Side-chain changes in a nanobody against acyl carrier protein MmaB

The target is the acyl carrier protein MmaB from Mycobacterium marinum.

Target sequence: MADPVRQRILLAVCDVLYIDETDLIDGDATDLRDLGLDSVRFVLLMKRLGVDRESELPSRLAENLSIEGWVSELSQSELESPT

Starting nanobody, numbered sequentially along the chain: QLQLVETGGGLVKPGGSLRLSCVVSGFSISVHAMAWVRQAPGKELEWVSTIDGITGNTYYEDSVRGRFTISTDNAKNTLYLQMSSLKPEDTAVYYCARDDSFDPADLDALDPWGQGTQVTVSS

Every structure and binding outcome here is a computed prediction, and nothing has been measured.

The binder with I54L+S101R should bind the target less avidly than the starting design, which remains the current lead. In CDR2, I54 lies against target R33, D38, S39, F42 and L65. Leucine, branched one carbon farther out, loses target R33 but adds a backbone hydrogen bond to S39. In CDR3, either residue at 101 only grazes target V40.

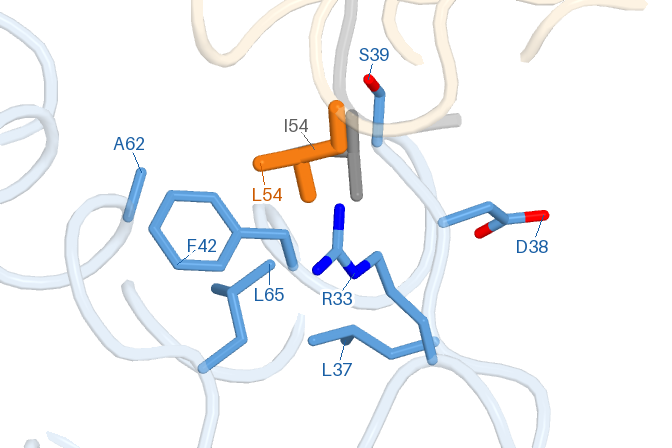
I54L beside target R33, L37, D38, S39, F42 and L65, with the old side chain gray, the new one orange and target residues blue. Each close-up shows one of several predicted models, with close polar atoms joined by dashes; some don't hold up in repeat predictions, and the text doesn't count them.

With S28K+F102L, modelled binding rises. The longer lysine in CDR1 rests on target S59, which serine only brushed. L102 settles against target D38 and V40, where phenylalanine just reached V40, although binder D100 leaves target V43. Either closer fit may help, and both changes are carried forward.

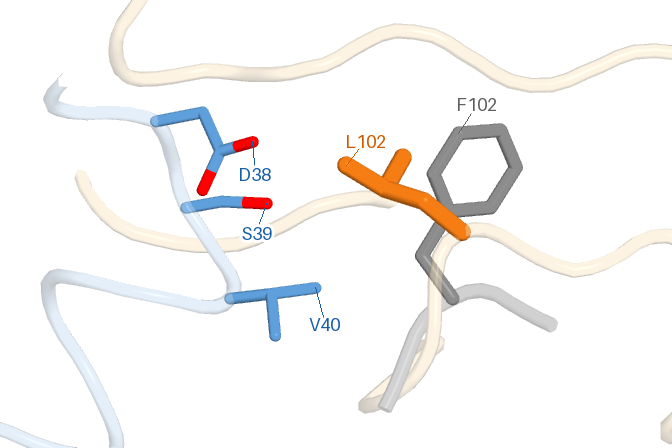
F102L beside target D38, S39 and V40.

The mutant carrying K28P+A33V is predicted to underperform the current lead by a wide margin. P28 still meets target S59, while V33 in CDR1 trades a backbone hydrogen bond to target S39 for packing against S39 and V40. Binder G53 and I54 gain backbone bonds to that serine. Proline may constrain CDR1 unfavorably, but its effect is not isolated.

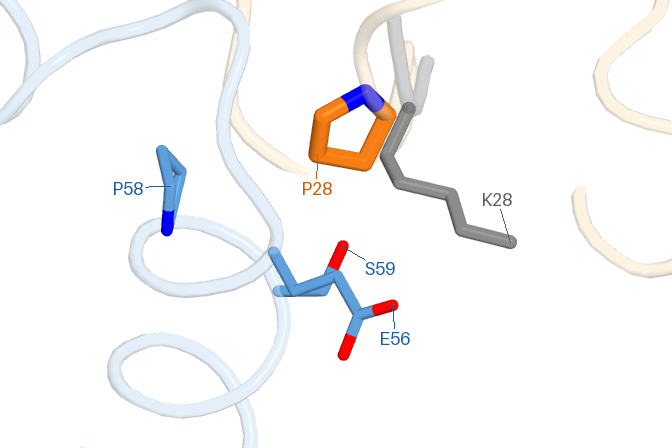
K28P beside target E56, P58 and S59.

For D52L+I54N, predicted binding is far lower. The mutant cannot be placed reliably, so its contacts are unknown. In the current lead, D52 in CDR2 hydrogen-bonds to target S39, including its backbone, and I54 covers a patch that includes target L37 and F42. Leucine's side chain cannot make those bonds, and polar asparagine probably suits that patch poorly.

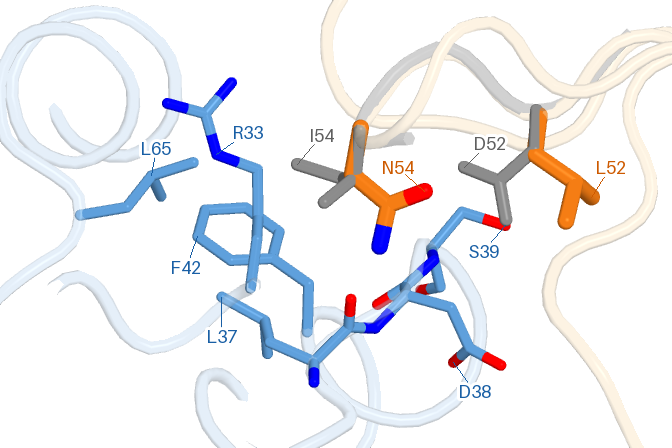
D52L+I54N laid onto the earlier design's pose, beside target R33, L37, D38, S39, F42 and L65.

The verdict on S30D+G53N is improved predicted binding. D30 in CDR1 hydrogen-bonds to target S59, where serine had no stable contact, and binder F27 now meets target E54. Neither residue at 53 in CDR2 holds a steady contact. A carboxylate accepting a bond from a hydroxyl is a plausible gain, though the changes are not separated. Both join the current lead.

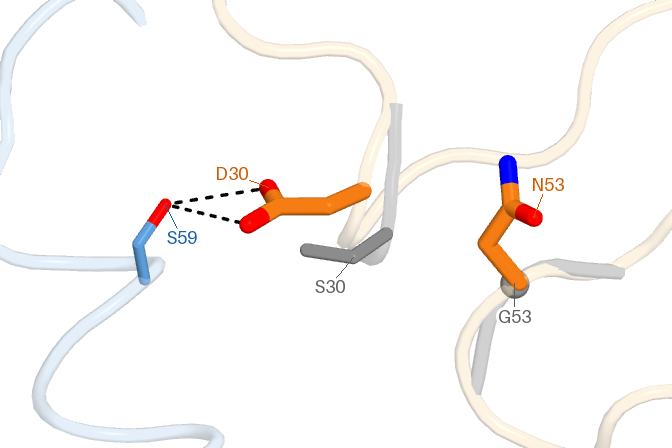
S30D+G53N with target S59.

On making H32F+A33V+N57R, computed binding deteriorates sharply. In CDR1, F32 keeps histidine's contact with target R53 and adds V43. V33 loses alanine's backbone bond to target S39, while binder V31, N53 and I54 each gain one. Position 57 in CDR2 has no stable contact before or after. These contacts do not explain so large a loss.

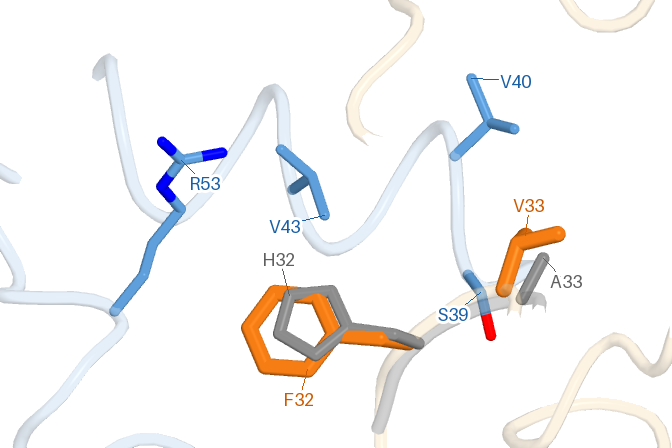
H32F+A33V beside target S39, V40, V43 and R53.

The binder with V31F+L102Q should bind less avidly than the current lead. F31 in CDR1 adds target V43 to valine's F42 and P58, while polar Q102 keeps target V40 but loses D38. Binder K28 gains a salt bridge to target E56, yet binder L2 and F27 leave target E54, and binder H32 leaves target R53. The bulky ring may be shifting its neighbors.

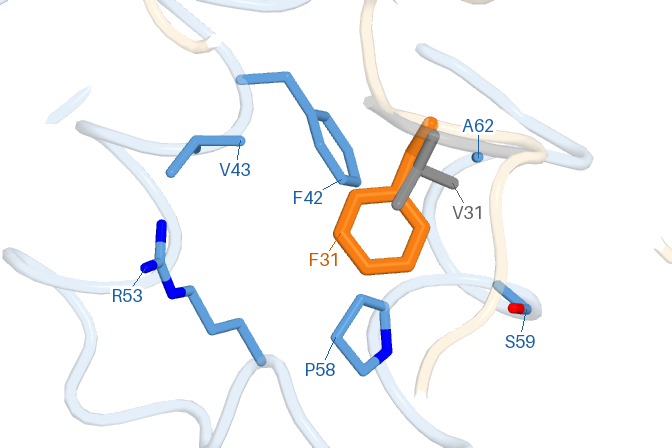
V31F beside target F42, V43, R53 and P58.

With H32F+A33V alone, modelled binding drops. Again F32 adds target V43, V33 only skims target S39 and V40, and three other binder residues take up backbone bonds to S39. The loss is smaller than with N57R included, suggesting that this arginine carries a cost despite making no stable contact.

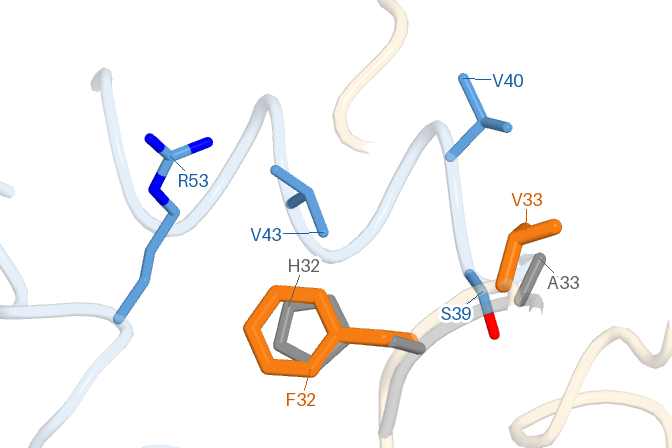
H32F+A33V with target S39, V40, V43 and R53.

The mutant carrying D30Q+S101Y+L102F is expected to fall far short of the current lead. Q30 touches target S59 without aspartate's hydrogen bond. Y101 merely brushes target V40 and K47, and F102 gives up leucine's packing on target D38 and V40. Binder D100 regains target V43, but the two rings seem to add bulk with little useful contact.

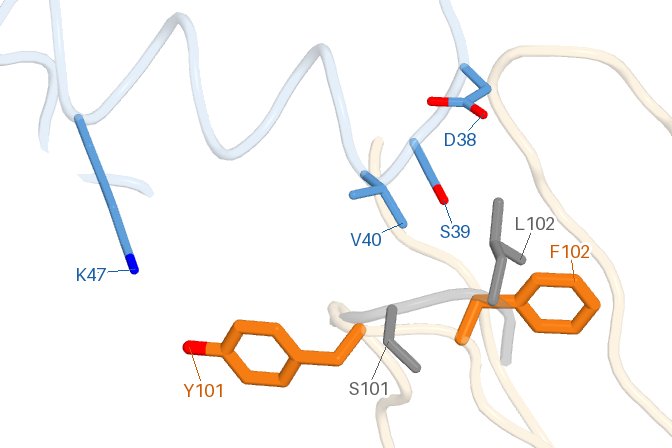
S101Y+L102F beside target D38, S39, V40 and K47.

For D30N+A33V+L102I, predicted binding is much lower. Neutral N30 loses the hydrogen bond to target S59, V33 loses the backbone bond to target S39, and I102 keeps target V40 but not D38. New backbone bonds from binder N53 and I54 to target S39 apparently do not compensate.

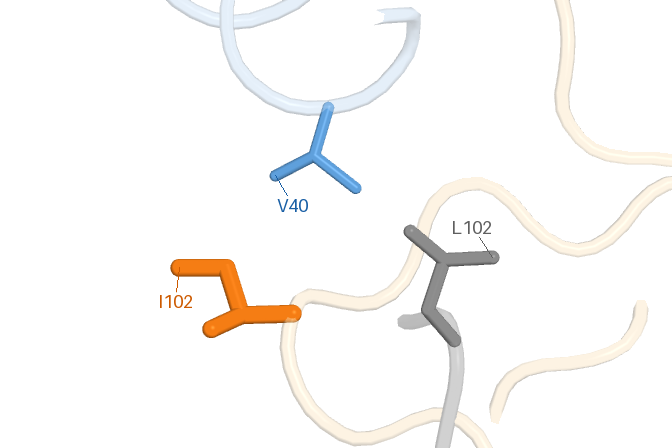
L102I beside target V40, with the old binder laid onto the new pose.

The verdict on D30Q+R98N is far poorer predicted binding. R98 in CDR3 forms a salt bridge with target E54, despite lying near the like-charged target R53. Short, neutral asparagine loses the bridge, and binder F27 and H32 lose their packing on those two residues. Q30 also forfeits the bond to target S59. Either missing polar link could matter.

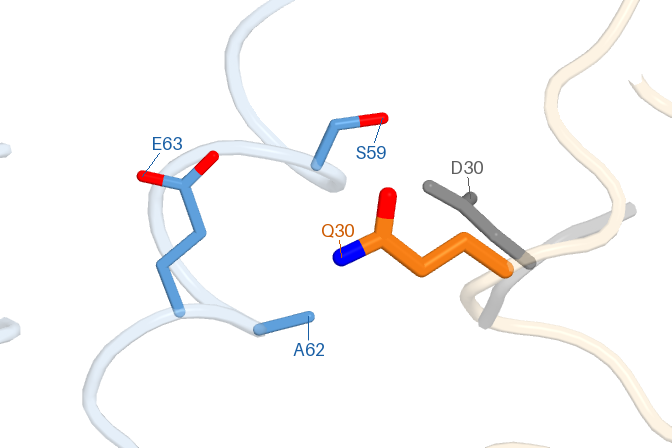
D30Q beside target S59, A62 and E63.

On making I29L+A33V+D99S, computed binding improves, and all three changes enter the current lead. Positions 29 in CDR1 and 99 in CDR3 have no steady target contact before or after. V33 again gives up its bond to target S39, while binder V31 and N53 gain backbone bonds there and binder K28 meets target E56. Since earlier mutants containing A33V all lose ground, its companions here may help indirectly by adjusting the loops.

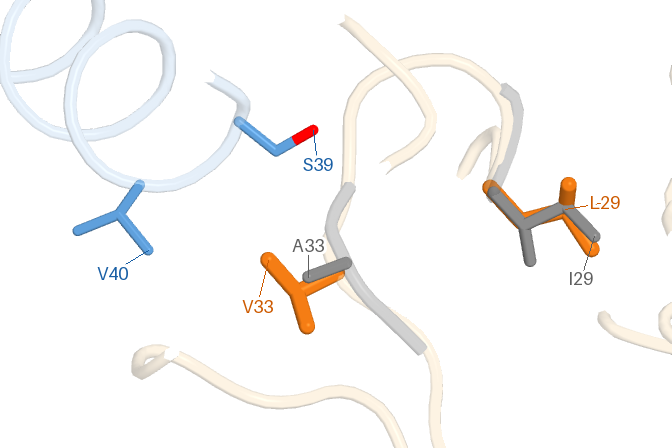
I29L+A33V with target S39 and V40.

The binder with V33T+D100I should bind far less avidly than the current lead. Threonine is similar in shape to valine and keeps the same faint contacts with target S39 and V40. In CDR3, isoleucine removes the salt bridge from D100 to target R53, and binder H32 also leaves that arginine. The lost charge pair is the likelier cause.

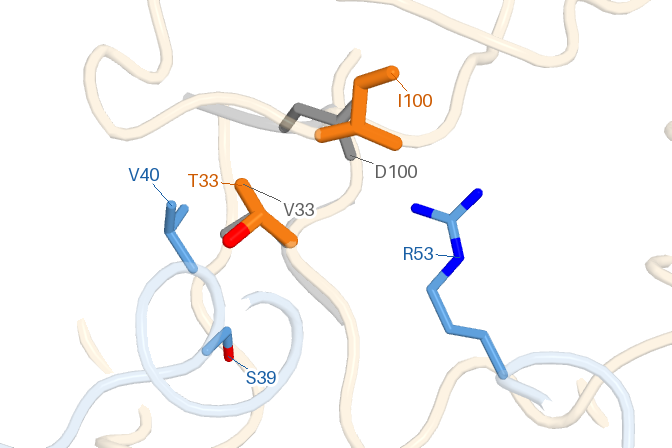
V33T+D100I beside target S39, V40 and R53.

With H32P+I54F, modelled binding drops steeply. P32 loses target R53, and F54 loses both target R33 and the backbone bond to S39. Binder D52 and T55 lose packing on target S39 and D38, respectively, although binder D100 gains a salt bridge to target K47. Proline may distort CDR1, and the ring may be too large for CDR2 to seat closely.

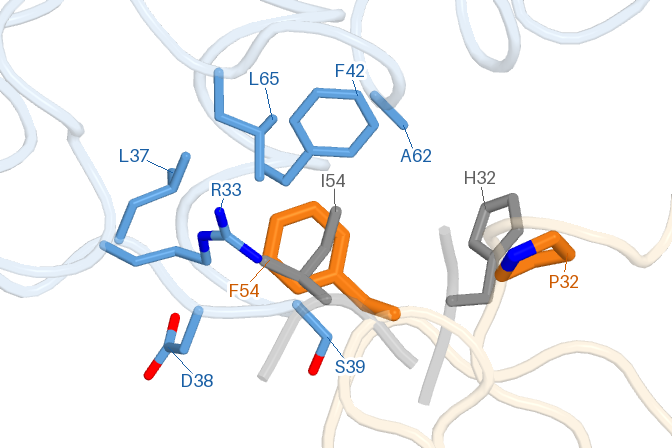
H32P+I54F with target R33, L37, D38, S39, F42 and L65.

The mutant carrying H32F+L102I is predicted to roughly match the current lead, and is not kept. F32 adds target V43 while holding R53, and binder K28 and D30 gain packing on target S59. I102 has a looser hold on target V40 than leucine does. Small gains and losses may cancel.

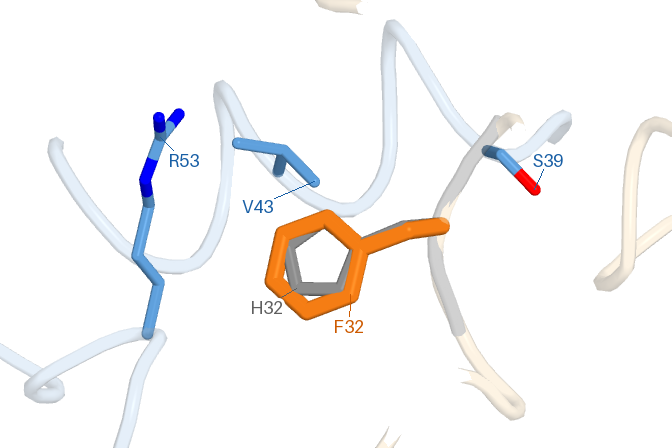
H32F beside target S39, V43 and R53.

For N53D+I54L, predicted binding is far lower. Binder positions 31, 53 and 54 all lose their backbone bonds to target S39, and leucine again misses target R33. The added negative charge may also be unwelcome in a loop whose D52 already lies near target D38.

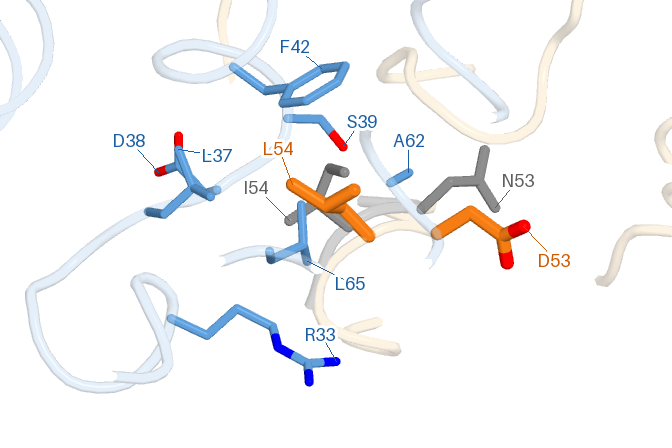
N53D+I54L beside target R33, L37, D38, S39, F42 and L65.

The verdict on D30N+L102F is poorer predicted binding. This time N30 keeps the hydrogen bond to target S59, and F102 lies against target D38 and V40, where leucine in the current lead meets only V40. Binder K28 leaves target E56, but the contacts at the changed positions do not explain the decline.

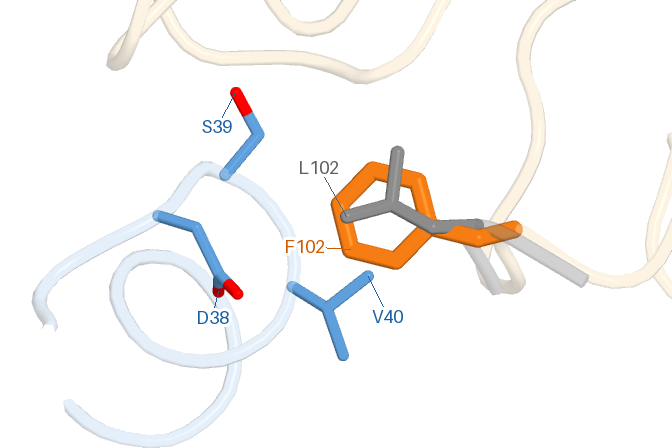
L102F beside target D38, S39 and V40.

On making D100R+L102I, computed binding deteriorates. Reversing the charge at 100 removes the salt bridge to target R53, and both new side chains only graze target V40. Because L102I also appears in a mutant that holds steady, the charge reversal is the stronger suspect.

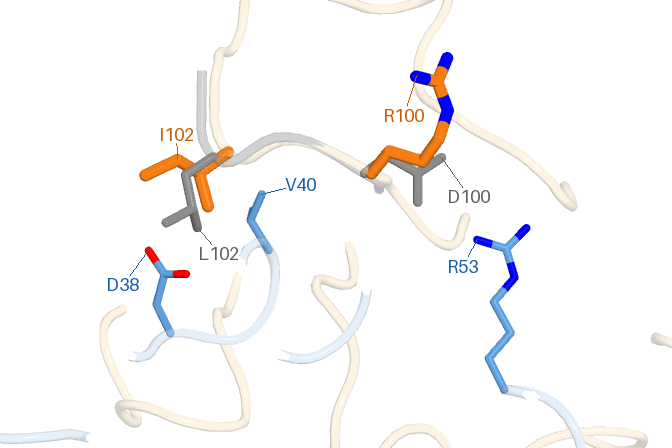
D100R+L102I beside target D38, V40 and R53.

The best design overall carries S28K+I29L+S30D+A33V+G53N+D99S+F102L. It is predicted to bind far better than the starting nanobody, and its interface is modelled with confidence.

Final sequence: QLQLVETGGGLVKPGGSLRLSCVVSGFKLDVHVMAWVRQAPGKELEWVSTIDNITGNTYYEDSVRGRFTISTDNAKNTLYLQMSSLKPEDTAVYYCARSDSLDPADLDALDPWGQGTQVTVSS

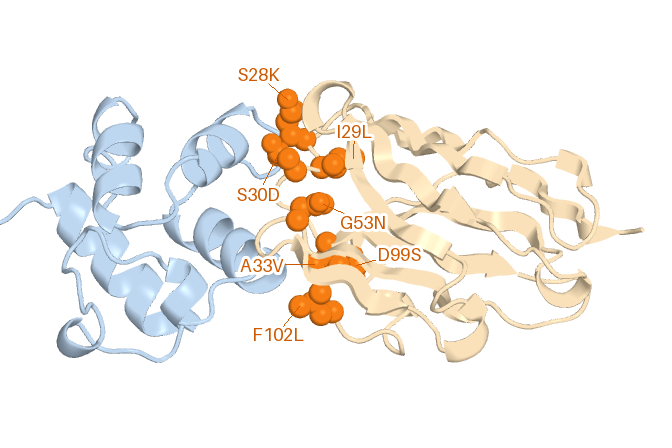
The final complex, with the target pale blue, the binder pale orange and side chains that differ from the start as orange spheres.

The predictions favor a binder that surrounds target S39 with hydrogen bonds, from the side chain of binder D52 and the backbone at 31, 53 and 54. Around these, they favor moderately sized aliphatic side chains: I54 on the patch including target L37, F42 and L65, V31 on target F42 and P58, and L102 on target V40. They also favor matched polar partners, with binder D30 at target S59, binder R98 at target E54 and binder D100 at target R53, supported by packing from binder K28 and H32.

The changes to avoid, on these predictions, are proline at 28 or 32, aromatic bulk at 31 or 54, another acid at 53, replacement of D52 or I54, and loss of either CDR3 salt bridge. These preferences come from combined changes, and binder position 33 shows that the same side chain can appear in both gains and losses, depending on what changes with it.